Side-chain substitutions in a minibinder for a Streptococcus isochorismatase family protein

The target, a Streptococcus isochorismatase family protein: MKEALLVVDMQNQLIEEGPYQLIQMVEGIQKLLANFRERKQPVIFVRHNGLGMLLGSRDWEIYPSLSPQKGEKIIDKTFNSAFKKTDLKEYIDNQAITQLVIVGMQTEYCIDATVKSAFDLDIPVILPIGLTSTFDNLLMSAQTLIAHYSDIWQGRFAQLLSLEDLIK

The starting design, an 84-residue minibinder: KVKNMEYTQKGNTLIALVEVKEKVYEAAIHRGKKDGKTVYYVEISVYTGGELDNSERTRLPIRSLDAIKKKADKYMSERIQIFQ

Here is the predicted structure of the unmutated complex.
Amino acid sequence: MKEALLVVDMQNQLIEEGPYQLIQMVEGIQKLLANFRERKQPVIFVRHNGLGMLLGSRDWEIYPSLSPQKGEKIIDKTFNSAFKKTDLKEYIDNQAITQLVIVGMQTEYCIDATVKSAFDLDIPVILPIGLTSTFDNLLMSAQTLIAHYSDIWQGRFAQLLSLEDLIK
Amino acid sequence: KVKNMEYTQKGNTLIALVEVKEKVYEAAIHRGKKDGKTVYYVEISVYTGGELDNSERTRLPIRSLDAIKKKADKYMSERIQIFQ
Repeated sequence: MKEALLVVDMQNQLIEEGPYQLIQMVEGIQKLLANFRERKQPVIFVRHNGLGMLLGSRDWEIYPSLSPQKGEKIIDKTFNSAFKKTDLKEYIDNQAITQLVIVGMQTEYCIDATVKSAFDLDIPVILPIGLTSTFDNLLMSAQTLIAHYSDIWQGRFAQLLSLEDLIK
Repeated sequence: KVKNMEYTQKGNTLIALVEVKEKVYEAAIHRGKKDGKTVYYVEISVYTGGELDNSERTRLPIRSLDAIKKKADKYMSERIQIFQ
């Protein structure tokens, strides 16, 4: 089994707006990055070229404490799913990746779209508990959104695991 | 490149359209409430042949209509740059 860590849209604009439990999320992603790099498993970064995050701007850049290392794949996208009109599927096939561990922003947008796309492509997904996040909207708190989507995903689209179980 | 778009009101929503080549770009300013105060969001949508290609909405509410209109001009210009 070859698993890849997919870090979705951890970009300055989103992080600096203060998503729910930001500190815990960033620290957990740092631990996963260290673990995957130590085990020489692939790390893939996804950057959204979108509203308030125009390609090439500071706001679009990946948050510095989560920076890609030399040789790690970087995918630029304009749609919610990391698969839509990108080379992500091709890269996964070429690297013989059999499972994705997905983390990042936003729970109900790019994360959800990407999880469901991976499921439809028969790519197993693990979602570490607490390593996606979002903001309050007019209908729900970020906490409620994260809980709701986690309930939808578990056992139907992905397997939710604690960070501790993943890095054992 | 896009500046001072003209809006048409539909209920509590203001709509502006910009056509570039085969695409129609729509700015929709929605009015809502947060903590008892009026707030605004803008959603920028891209259509090709009447089909929705993409839509994004501002994440944090804006309390000034003039301010959200200025952001909408900026965001519309950016969306056109991305999708043209």

The target site consists mostly of loops. His48, Leu51, Thr78 and Phe79 face the binder's fifth strand and helix, Gln13, Leu14, Glu17 and Phe135 meet a binder loop, and Leu138 lies against the binder's fourth strand.

None of these binders has been made or assayed, so all structures and outcomes are computed. Each variant is built on the best design so far, the incumbent, and compared with it.

What do E56Q and Y75L do together? The modelled interaction gets far weaker, and both are discarded. The binder's Glu56, on the fifth strand, hydrogen-bonds to target His48 and the backbone of target Leu51, while its helical Tyr75 rests against that leucine. The variant cannot be placed reliably on the target. Losing the charge or the ring could be responsible.

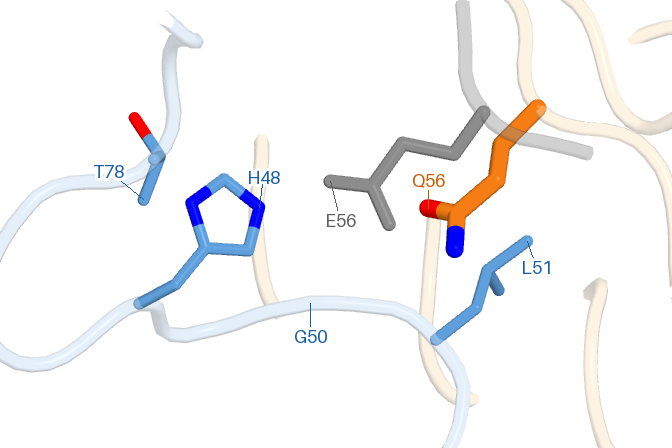
E56Q near target His48 and Leu51, with the old side chain gray, the new one orange and target residues blue. Here and below, any dashes link polar atoms that lie close in one sampled model; the discussion ignores those that don't recur across predictions.

How does Y41L fare? It gives a better predicted binder and becomes the incumbent. This fourth-strand position touches target Leu138 with either side chain, and binder Val39 now joins it there. The smaller, aliphatic leucine may let Leu138 settle more closely against the sheet.

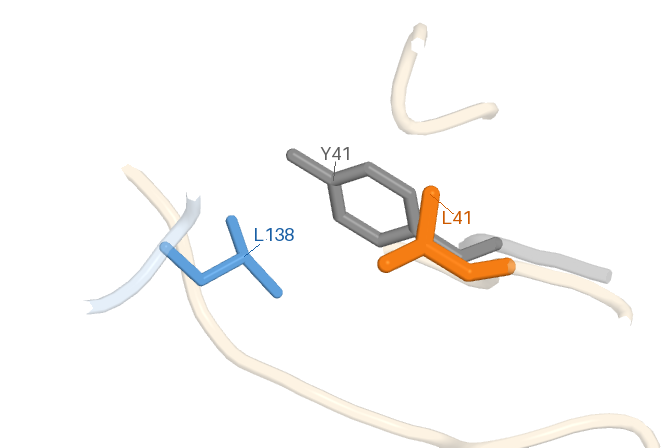
Y41L beside target Leu138.

What follows from L41A with R57M? Predicted binding weakens, so the incumbent stays. Binder Ala41 hardly reaches target Leu138, and fifth-strand position 57 only grazes target Leu51 before and after. The binder gains hydrogen bonds to the target backbone, but its Val39 and Phe83 lose target Leu138 and Phe79, respectively. Alanine is plausibly too short, though R57M may contribute.

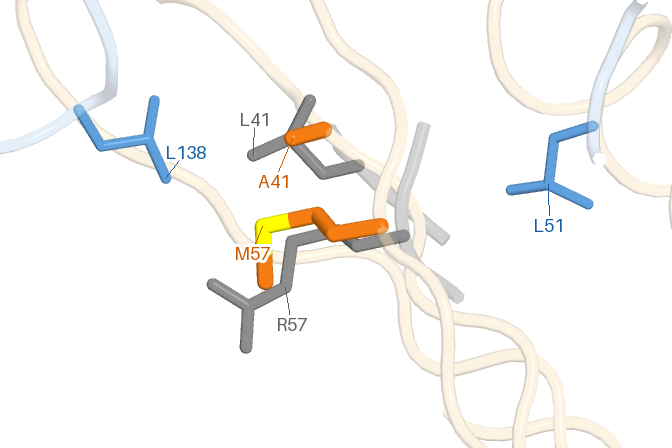
L41A and R57M with target Leu138 and Leu51.

What happens with E56T alone? The variant is a far poorer predicted binder and is dropped. Where binder Glu56 hydrogen-bonded to target His48 and Leu51, threonine leaves no trustworthy bound arrangement. Short and uncharged, it probably cannot replace those bonds.

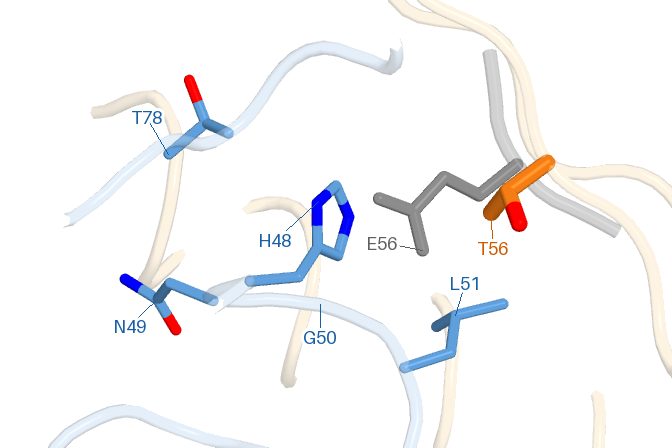
E56T near target His48, Leu51 and Thr78.

How do E43Q and R79M affect the design? They strengthen the modelled interaction, and both carry forward. Fourth-strand position 43 has no consistent target contact in either form. On the binder helix, Met79 lies against target Leu51 as arginine did, Glu78 gains a hydrogen bond to the backbone of target Gly52, and Ile82 reaches target Gly50. Binder Glu56 loses packing against target His48 but keeps the hydrogen bond. A nonpolar methionine may suit Leu51 better, although the substitutions are not tested separately.

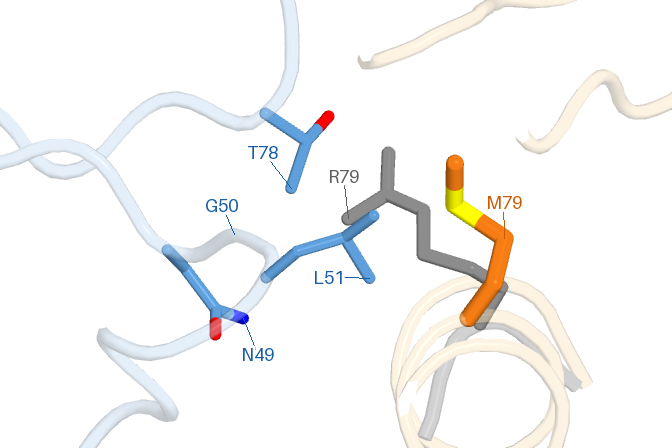
R79M beside target Gly50 and Leu51.

What is the effect of N54E? It makes a poorer predicted binder and is not kept. Binder Asn54, on the fifth strand, touches target Phe79 and hydrogen-bonds to the backbone of target Thr78. Glutamate keeps only the Phe79 contact, and binder Arg59 loses target Leu14. Asparagine's amide can donate a hydrogen bond and a carboxylate cannot, which may explain the difference.

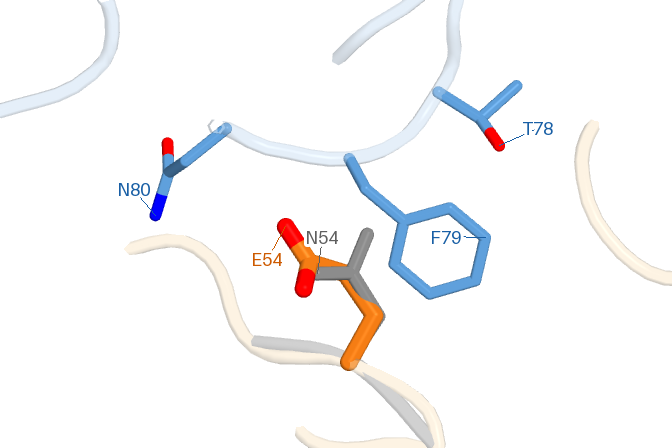
N54E next to target Thr78 and Phe79.

What does L60M do? Predicted binding is about the same, and the incumbent keeps leucine. This binder loop residue only brushes target Glu17, and methionine finds no lasting contact, so little seems to be at stake in the exchange.

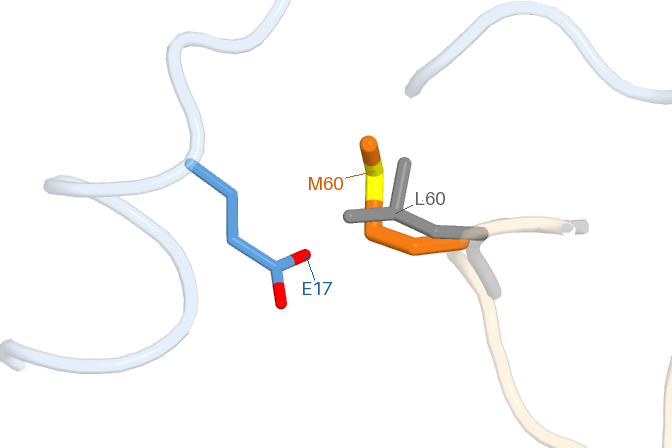
L60M near target Glu17.

What comes of combining G32Y, P61F and E78T? The modelled interaction becomes much weaker, and none is retained. The binder's third-strand Tyr32 presses on target Leu138, which glycine scarcely reached, and its loop residue Phe61 adds target Asn137 to proline's Leu138 contact. Yet binder Val39 and Leu41 lose Leu138, suggesting that the rings crowd them out.

On the helix, binder Thr78 gives up glutamate's contacts with target Gly52 and Leu54 and touches target Leu51, which binder Ile44 loses. A new hydrogen bond from binder Arg57 to target Tyr109 evidently does not compensate. Any of the substitutions could be at fault.

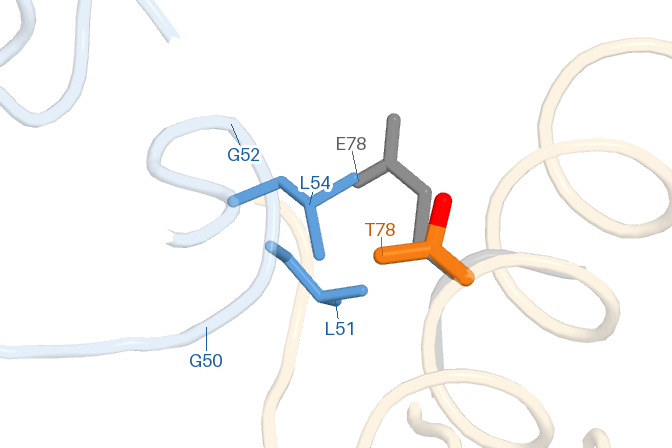
E78T with target Leu51, Gly52 and Leu54.

How does the design respond to S64D and I68M? The modelled interaction is essentially unchanged, and the incumbent stands. Neither loop position 64 nor helix position 68 of the binder engages the target consistently, before or after.

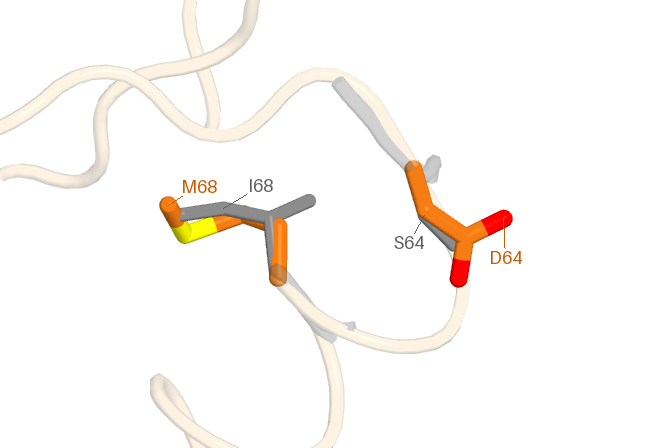
S64D and I68M, with no target residue near enough to draw.

What about R59L with I82S? Predicted binding falls sharply, and the pair is discarded. In the binder loop, Arg59 forms a salt bridge with target Glu17, hydrogen-bonds to Gln13 and lies against Leu14 and Phe135. From the binder helix, Ile82 fits against target Asn49, Gly50, Leu54 and Thr78. The variant has no dependable placement, perhaps because it sheds both a charge pair and nonpolar bulk.

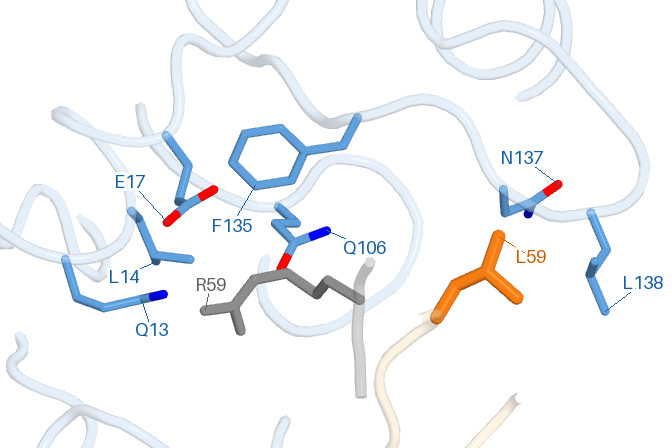
R59L among target Gln13, Leu14, Glu17 and Phe135.

How does R59Y compare with the incumbent? It is a poorer predicted binder, so arginine stays. Tyrosine trades arginine's partners for target Asn137 and Leu138. Binder Leu41 and Pro61 lose Leu138, and binder Ile44 loses target Leu51. A neutral ring cannot form the salt bridge to target Glu17, which is probably part of the cost.

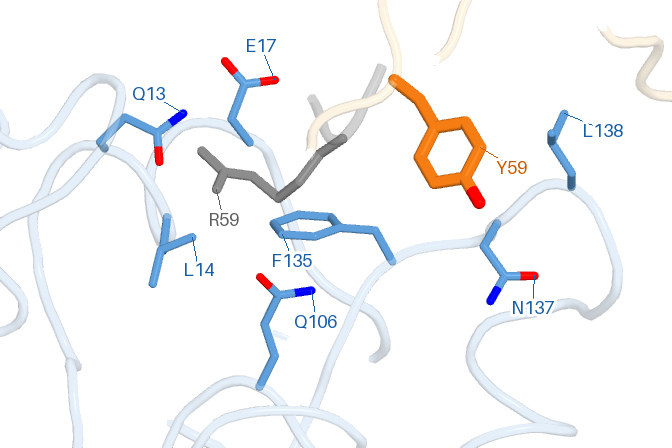
R59Y with target Glu17, Phe135, Asn137 and Leu138.

What results from E56P and M79W? The modelled interaction is far weaker, and neither is adopted. Binder Pro56 still touches target Leu51 but loses the hydrogen bonds to its backbone and to target His48. Binder Trp79 adds target Gly50 to its Leu51 contact, while binder Arg59 loses target Leu14. Proline, which also tends to distort strands, is the likelier cause, but tryptophan's bulk cannot be excluded.

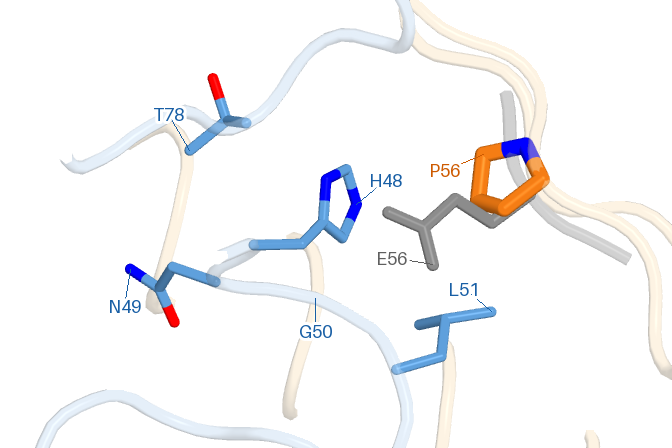
E56P beside target His48 and Leu51.

Where do E56R and Y75R lead? They give a much poorer predicted binder, leaving the incumbent in place. Both original binder residues contact target Leu51, with Glu56 also bonding to target His48, whereas the variant yields no credible complex. Arginine probably cannot stand in for glutamate as a hydrogen-bond acceptor, and added charge beside the leucine may also hurt.

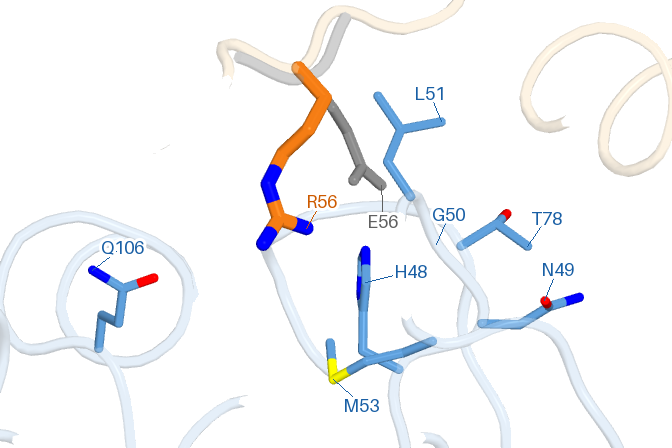
E56R near target His48, Leu51 and Gln106.

What do D53L, P61L and A67K bring? The modelled interaction gets stronger, and all three enter the incumbent. On the binder's fifth strand, Leu53 rests against target Phe79, which aspartate only skimmed. Binder Leu61 covers target Asn137 as well as Leu138, and helix position 67 stays out of contact. Binder Lys34 gains a salt bridge with target Asp136, and binder Glu56 and Arg59 add packing against target His48 and Glu17, respectively.

In exchange, binder Val39 loses Leu138 and Arg59 loses its hydrogen bond to target Gln13. Better nonpolar coverage is a reasonable explanation for the gain, but no single substitution can claim it.

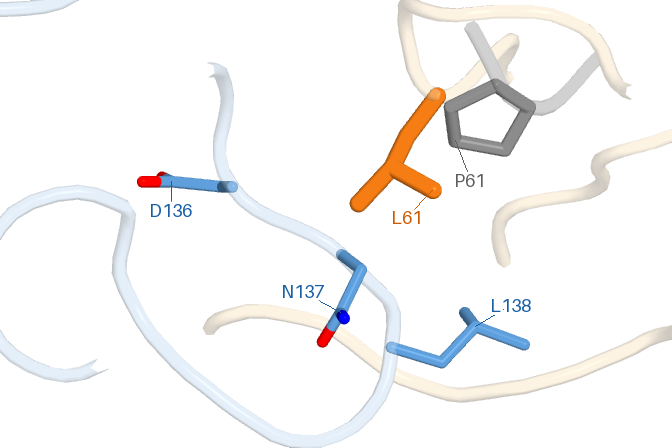
P61L alongside target Asp136, Asn137 and Leu138.

What is the effect of K1M with T58S? The variant is a better predicted binder and becomes the incumbent. Neither binder loop position holds a target contact before or after, and binder Tyr75 loses a contact with target Gly52. The contacts do not explain this improvement.

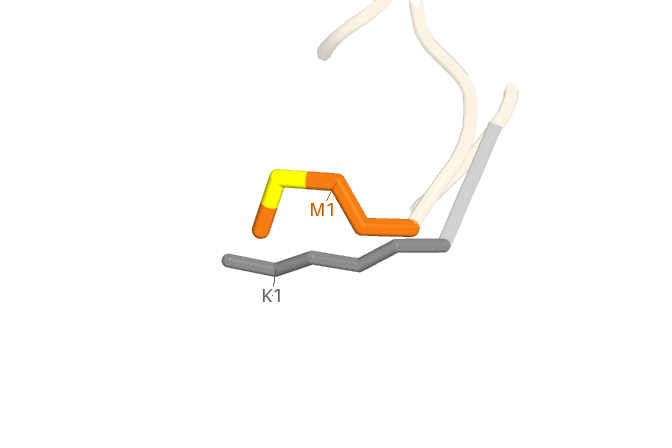
K1M, with no target residue near enough to draw.

The best design overall carries K1M, Y41L, E43Q, D53L, T58S, P61L, A67K and R79M. It is a far better predicted binder than the start, with a confidently modelled interface.

Its sequence: MVKNMEYTQKGNTLIALVEVKEKVYEAAIHRGKKDGKTVYLVQISVYTGGELLNSERSRLLIRSLDKIKKKADKYMSEMIQIFQ

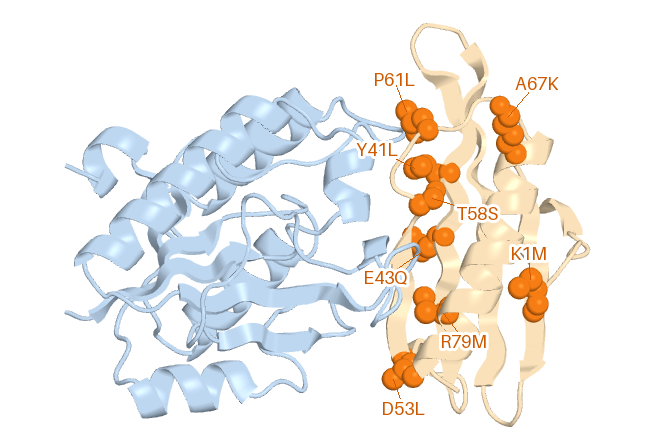
The whole final complex, with the target pale blue, the binder pale orange and side chains that differ from the start as orange spheres.

The predictions favor polar anchors surrounded by nonpolar packing. On the binder, the anchors are Glu56 for target His48 and the Leu51 backbone, Arg59 for target Glu17, and Asn54 for the target Thr78 backbone. Binder Lys34 and Glu78 add polar contacts with target Asp136 and Gly52.

For packing, the favored design sets medium-sized aliphatic side chains, binder Leu41 and Leu61, against target Leu138. Binder Ile44, Tyr75 and Met79 surround target Leu51, binder Leu53 and Phe83 meet target Phe79, and binder Ile82 lies against target Leu54 and Thr78. Of these, only Leu41 is supported by a single substitution. The predictions argue against replacing Glu56 or Arg59 and against glutamate at position 54. More tentatively, they disfavor shrinking position 41 to alanine or crowding target Leu138 with aromatic rings.